Learning what a bacterial ribonuclease-regulator domain asks of a small binder

The surface this binder covers runs along the edge of the target, where strand residues E29, M31, Y66 and W101 to F104 meet helix residues such as V11, R14, L15 and D18. Nonpolar and aromatic side chains sit beside many acids, including a loop carrying E60, D61 and D62. The target is the regulator of ribonuclease activity B domain-containing protein from Photobacterium, and the binder is a 67-residue minibinder. Everything here, structures and binding outcomes alike, comes from computation and not from experiment.

Target sequence: MKFPHDSDGEVLNRLYQDGFEFSLPTTIEFMVDFNSWPPPDKAIYALQSEFGALEFYQPEDDCLGYVLFTISDILSYELVINTQAKASDLAQEFDGVCEAWGVFIDPYTLN

Starting binder: IEEEIRAVIDEVLEKDEELRRKIDSLSEEDFEELVDKVADAFPGVESAGAFLKKRVRRALRRYLAER

The predicted pose of the binder on its target:
């Protein structure tokens, strides 16, 4: 299975090469960075309405503030791209951008 | 995740005596070196957009402040 040759696709290719099981839902964390803090209520409500519960991390020293949300679904390139695009659309007019995400590969999944 | 990052910070400092000795007076260069070492040692994450390092940097700042 091959993914596009961009930064998101490269992560997915590494997961594929490492034997990640794409046929099962997984928890994917997305990070929305904000250059201004706090995000306005309008941005918060839009993100909550679209993605559910948010975790808020205020700016500290050399770290931008950011908002985290999670999706539990089948990991795919389209999912990652559409989610980042949607979150960025919702946050863009408030100086927010979603361009970071991660998955945990834990062979000891205790669930 | 932050709890897991703190455990990795402890492990990295256990293995790096020089950083451990300087822990109360890290330069910016030493701080970023520690961030890189912790991120490199952190197991089981694939990420884009510096996701892991951003999480590590924040956790390390809190770790140092709580000492």
């Amino acid at each position: 299975m091959k993914f596009p040759h961009d930064s998101d696709g490269e992560v997915l290719n590494r997961l594929y090469q490492d034997g990640f099981e794409f046929s099962l839902p997984t928890t994917i964390e997305f990070m929305v960075d904000f250059n201004s803090w706090p995000p306005p209520d309008k941005a918060i409500y839009a993100l909550q309405s679209e993605f559910g519960a948010l975790e808020f991390y205020q700016p500290e020293d050399d770290c931008l503030g950011y908002v985290l949300f999670t999706i539990s679904d089948i990991l795919s390139y389209e999912l990652v791209i559409n989610t980042q695009a949607k979150a960025s659309d919702l946050a863009q007019e408030f100086d927010g951008v979603c361009e970071a995400w991660g998955v945990f590969i834990d062979p000891y999944t205790l669930n | 995740i932050e709890e897991e990052i703190r455990a990795v910070i402890d492990e990295v400092l256990e293995k790096d005596e020089e950083l451990r000795r300087k822990i109360d007076s890290l330069s910016e260069e030493d701080f970023e070196e520690l961030v890189d070492k912790v991120a490199d040692a952190f197991p089981g994450v694939e990420s884009a957009g510096a996701f892991l390092k951003k999480r590590v940097r924040r956790a390390l700042r809190r770790y140092l402040a709580e000492r």

The working design is the best so far, and each new design edits it. In the starting binder, a short strand (positions 45 to 48) pairs with the target's W101 and V103, and a helix (from about position 51) crosses the target's strands and acidic loop.

What happens with three edits together: I to L at position 1, A to L at position 48 and G to R at position 49? In the working design, I1 touches the target's F104, A48 rests on the target's W101 and shares a backbone H-bond with it, and G49 makes only slight contact with E99 and A100.
Result: the combination is predicted to impair binding, so the working design stays. The model doesn't place this binder reliably, so its contacts can't be read. L48 may be too large for the space beside W101, but the three edits aren't separated.

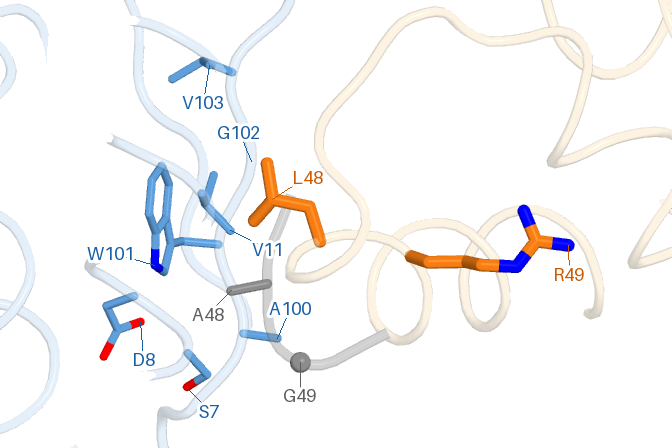
Edits A48L and G49R near target residues W101 and V11, with the old side chains in gray, the new ones in orange and the target's residues in blue. Throughout, dashed lines are the polar contacts of just the one model drawn; the text goes by what most predictions agree on, which may be fewer bonds.

What does E to Y at position 46 do? This strand residue forms a salt bridge with the target's R14 and touches L15 and I105, but its negative charge also lies close to the target's D18. Its backbone H-bonds with V103.
Result: the edit is predicted to improve binding, and Y46 is carried forward. Y46 touches R14, L15, D18 and I105, H-bonds to D18 and keeps the backbone pairing. A likely reason is that an uncharged ring removes the repulsion from D18.

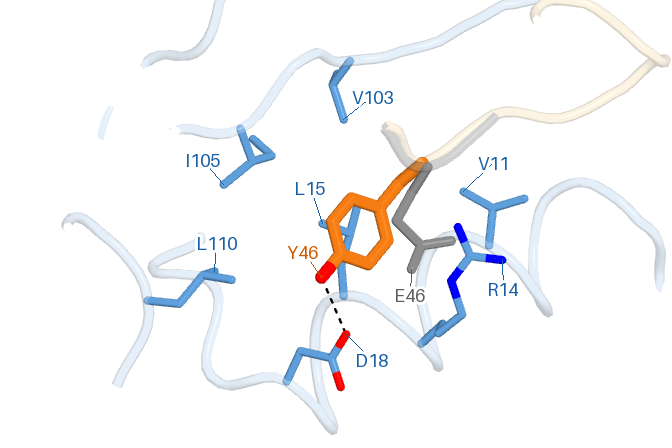
Edit E46Y beside target residues R14, L15, D18 and I105.

Could a flexible nonpolar chain serve here instead, with Y to M at position 46? Y46 now offers both a ring and an H-bond to the target's D18.
Result: this edit is computed to be unfavorable, and Y46 stays. M46 reaches the target's V11, R14 and L15 and keeps the backbone pairing, but loses contact with D18 and I105. Methionine can't replace the hydroxyl's H-bond, which probably contributes to the loss.

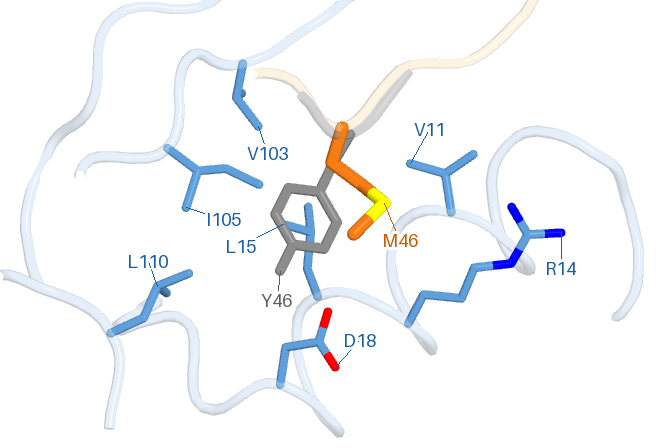
Edit Y46M beside target residues V11, R14, L15 and D18.

How does V to M at position 45 fare? V45 sits at the start of the strand, against the target's F104.
Result: binding is predicted to stay about the same, and V45 is kept. M45 touches the target's G102 instead of F104, and the binder's I1 and F51 also lose their contact with F104. These losses alone would suggest a worse design, so the contacts don't explain the even outcome.

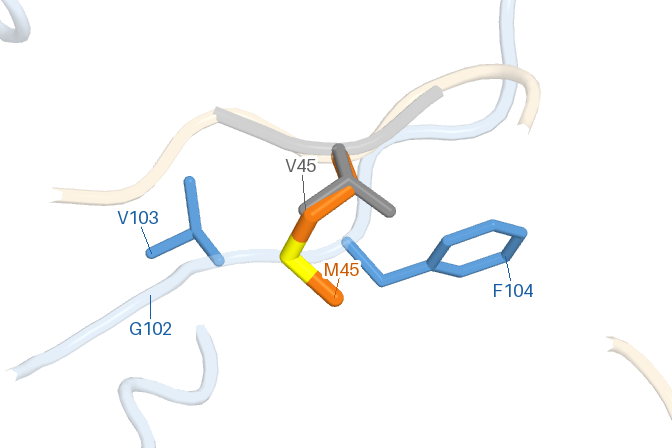
Edit V45M near target residues G102, V103 and F104.

What if Y to F at position 46, A to L at position 48 and R to K at position 61 arrive together? Y46 H-bonds to the target's D18, A48 lies against W101, and R61, on the helix, forms salt bridges with D61 and D62.
Result: the trio is predicted to impair binding strongly, and none of it is kept. With no dependable pose, the new contacts are unknown. F46 lacks the hydroxyl that bonded to D18, which may matter, but the blame can't be divided among the edits.

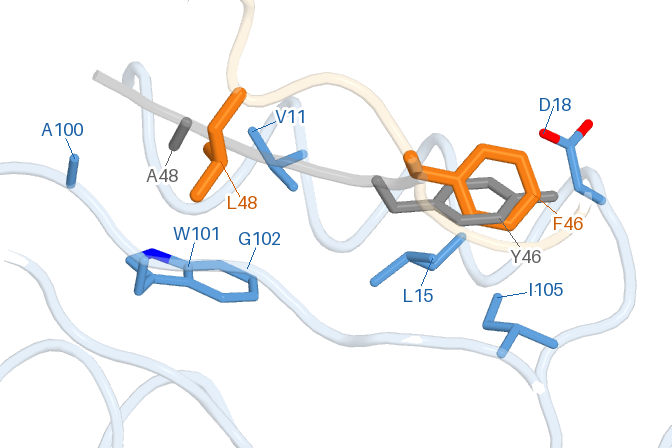
Edits Y46F and A48L near target residues L15, D18 and W101.

Is the small side chain at position 48 needed at all? The edit is A to G, which removes the methyl group that touches the target's W101.
Result: it is computed to be unfavorable, and A48 remains. G48 keeps the backbone H-bond with W101 but no longer packs against the ring. The likely cost is that lost nonpolar contact.

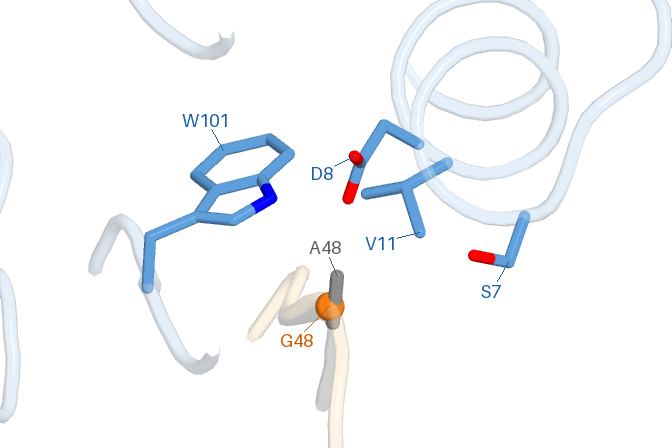
Edit A48G near target residues V11 and W101.

What becomes of the acidic loop when R to L is made at position 61? R61 is paired with the target's D61 and D62.
Result: the edit is predicted to leave binding about the same, so R61 stays. L61 only grazes the target's E60, D61 and C63, and both salt bridges are gone. Charge pairs exposed to water often add little net binding, which could explain the small effect.

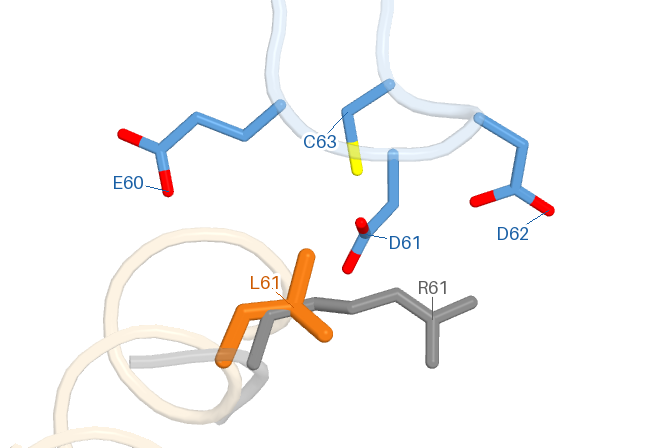
Edit R61L near target residues E60, D61, D62 and C63.

How do F to V at position 42, V to Y at position 45 and G to P at position 49 act as a set? F42 and V45 both touch the target's F104, while G49 lies lightly near E99 and A100.
Result: the set is predicted to impair binding, and the working design is unchanged. Y45 gains an H-bond to the target's E29 and touches G102, V103 and F104. However, V42 and P49 hold no steady contact, and A48 loses both its backbone H-bond and its packing with W101. The large Y45 ring may disturb the strand, though the other edits could equally be responsible.

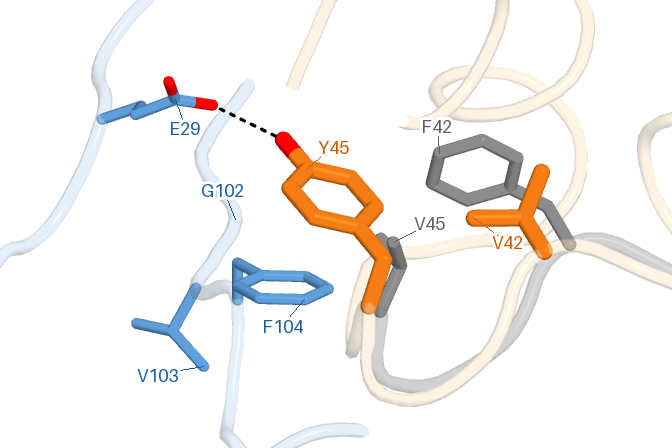
Edits V45Y and F42V near target residues E29, G102, V103 and F104.

Can position 48 accept a charge, with A to D? A48 is a small nonpolar residue against the target's W101.
Result: this single edit is predicted to impair binding severely, and A48 stays. No reliable pose emerges, so the contacts are unknown. A probable reason is that a charged group is poorly suited to a place beside a large aromatic ring.

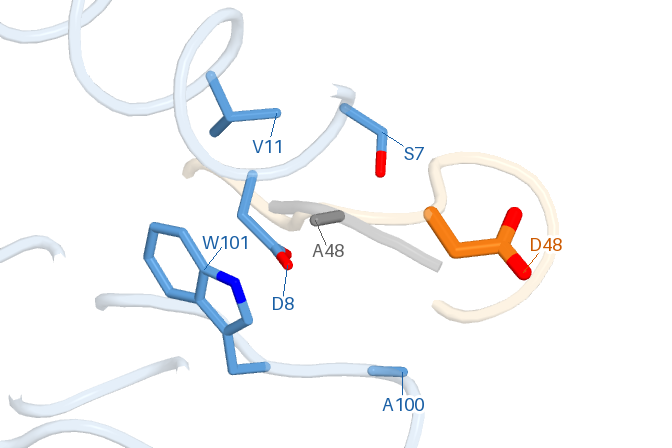
Edit A48D near target residues D8, V11 and W101.

What follows from K to M at position 54? This helix residue lies against the target's M31 and forms a salt bridge with D33.
Result: the edit is computed to be favorable, and M54 joins the working design. M54 gives up the salt bridge but touches the target's M31, C63 and Y66, and the binder's R58 now reaches C63 too. Some contacts elsewhere disappear, including F42 with F104. The gain probably reflects a nonpolar chain suiting these largely nonpolar neighbors.

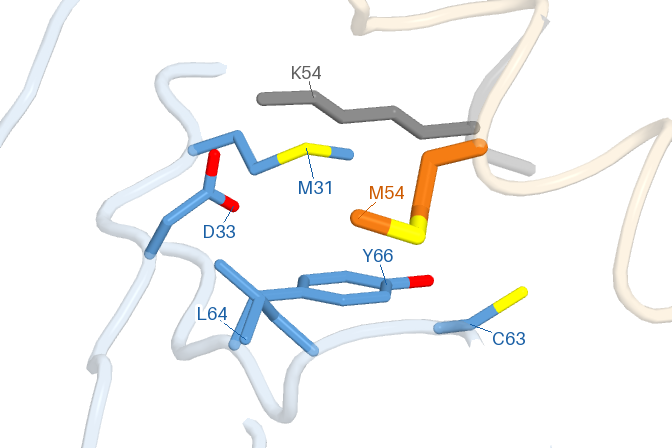
Edit K54M near target residues M31, D33, C63 and Y66.

What do I to E at position 1, A to Y at position 48 and R to E at position 55 do in one design? I1 touches the target's F104, A48 rests on W101, and R55, on the helix, forms a salt bridge with E29.
Result: together they are predicted to be far worse for binding, and all are dropped. The pose isn't trustworthy. E55 would bring a negative charge toward the target's E29, a plausible source of repulsion, but no edit can be singled out.

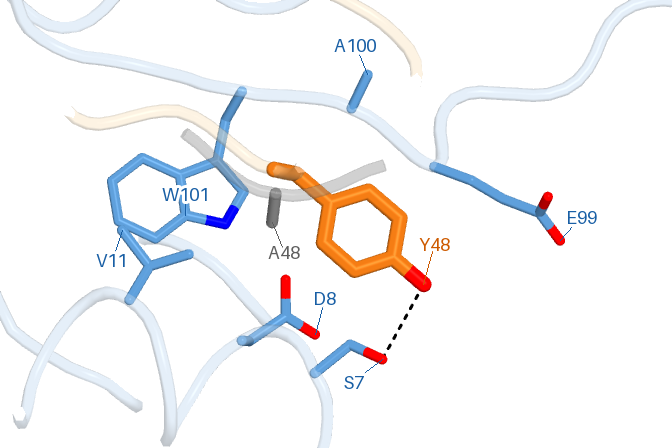
Edit A48Y near target residues V11, A100 and W101.

And Y to D at position 46, F to M at position 51 and R to A at position 57? Y46 H-bonds to the target's D18. F51 spans E29, M31, W101, G102 and F104, and R57 touches C63.
Result: binding is predicted to suffer badly, and the working design stands. Again, no contacts can be read with confidence. D46 would place a negative charge near the target's D18, one possible contributor among three.

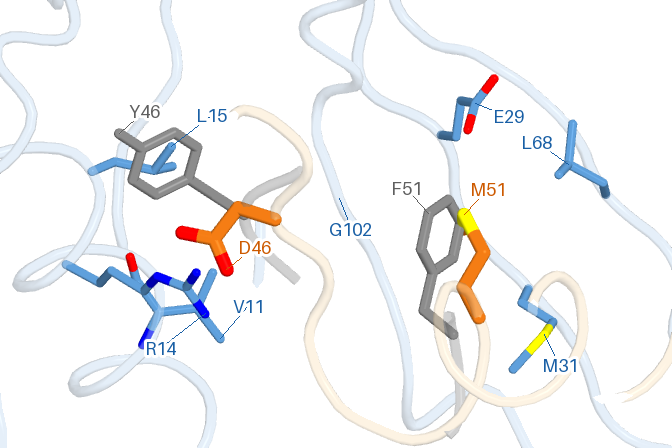
Edits F51M and Y46D near target residues R14, L15, M31 and G102.

Does the helix tolerate R to P at position 55? R55 holds a salt bridge with the target's E29, and proline often disrupts helices.
Result: the edit is predicted to make little difference, and R55 is kept for now. P55 lies only lightly near the target's M31 and Y66, while the binder's R58 gains contact with Y57. That new contact may offset the lost salt bridge.

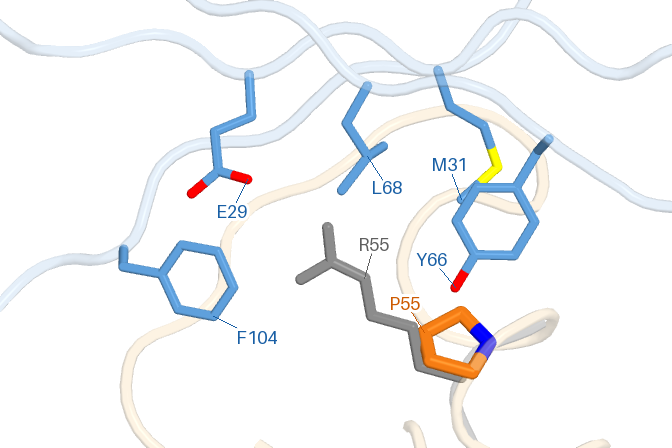
Edit R55P near target residues E29, M31 and Y66.

What if the same R to P at position 55 comes with I to M at position 1 and A to V at position 59? I1 touches the target's F104, and A59 has no steady contact with the target.
Result: the combination is predicted to improve binding, and all three edits are carried forward. M1 still touches F104, V59 still has no steady contact, and R58 again reaches Y57. Since R55P alone changed little, the gain seems to need I1M, A59V or the combination. The contacts don't say which.

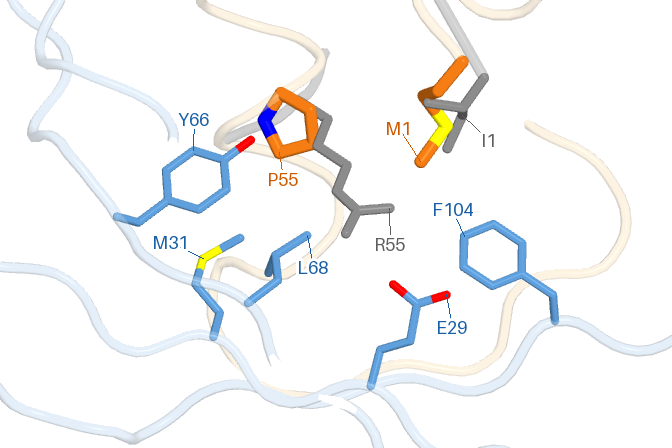
Edits R55P and I1M near target residues E29, M31, Y66 and F104.

How does a branched nonpolar residue do at position 46, with Y to I? Y46 touches the target's R14, L15, D18 and I105 and H-bonds to D18.
Result: the edit is computed to be unfavorable, and Y46 remains. I46 keeps L15, I105 and the backbone pairing with V103, but loses R14 and D18. A48 gains contact with V11 and M54 with L64, evidently without making up the difference. Isoleucine is smaller and can't H-bond through its side chain, a likely reason.

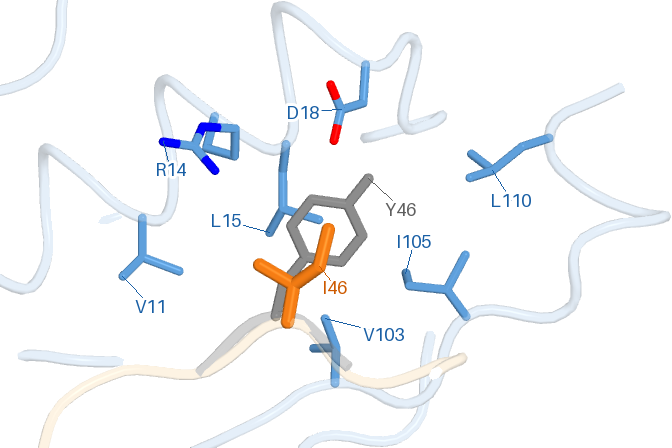
Edit Y46I beside target residues R14, L15, D18 and I105.

What of G to M at position 44, Y to K at position 46 and F to Y at position 51? G44 shares a backbone H-bond with the target's I105, Y46 bonds to D18, and F51 lies among E29, M31, A100, W101, G102 and F104.
Result: the three are predicted to impair binding heavily, and none is kept. The model offers no reliable pose. Y51 would add a polar hydroxyl to a mostly nonpolar site, which may hurt, but the edits remain unseparated.

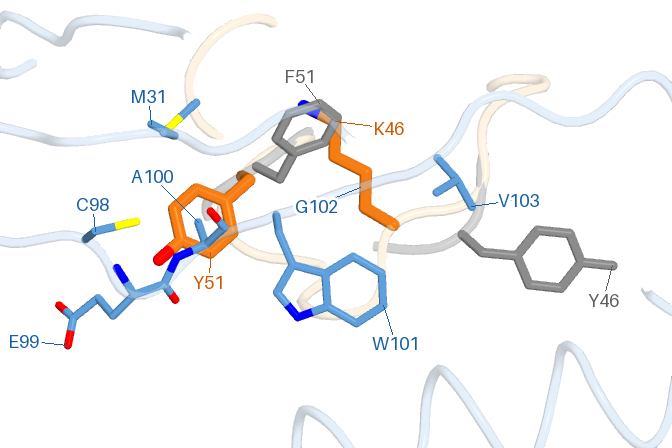
Edits Y46K and F51Y near target residues M31, W101, G102 and V103.

The best design carries E46Y, K54M, I1M, R55P and A59V, and is predicted to bind far better than the starting binder.

Best binder: MEEEIRAVIDEVLEKDEELRRKIDSLSEEDFEELVDKVADAFPGVYSAGAFLKMPVRRVLRRYLAER

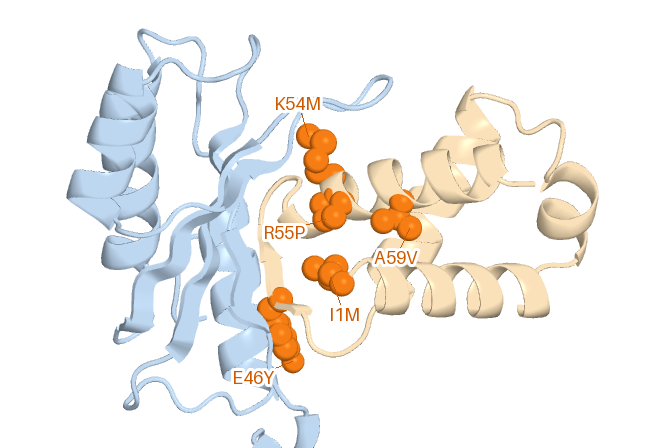
The whole complex, with the target in pale blue, the binder in pale orange and the side chains that differ from the start as orange spheres.

What does this target want from a binder? The predictions favor an aromatic residue with a hydroxyl at position 46, where Y46 meets the target's R14, L15, D18 and I105. E, M and I each do worse there, while F, D and K appear only in failing combinations. Position 48 wants a small nonpolar side chain against W101: G is worse and D much worse, and the larger L and Y fail only alongside other edits. Position 54 favors nonpolar M over K, near M31, C63 and Y66.

F51 makes broad contact with the target's strands and seems worth keeping, though its replacements were never tested alone. Position 1 suits a nonpolar residue against F104, with the benefit of M over I still unproven. Positions 45, 55 and 61 look more forgiving, since V45M, R55P and R61L each change little alone. R58 touches Y57, C63 and Y66 and pairs with E60, but no edit tests it. Above all, the predictions advise against a charge beside W101, and they suggest caution about adding negative charge near D18 or E29.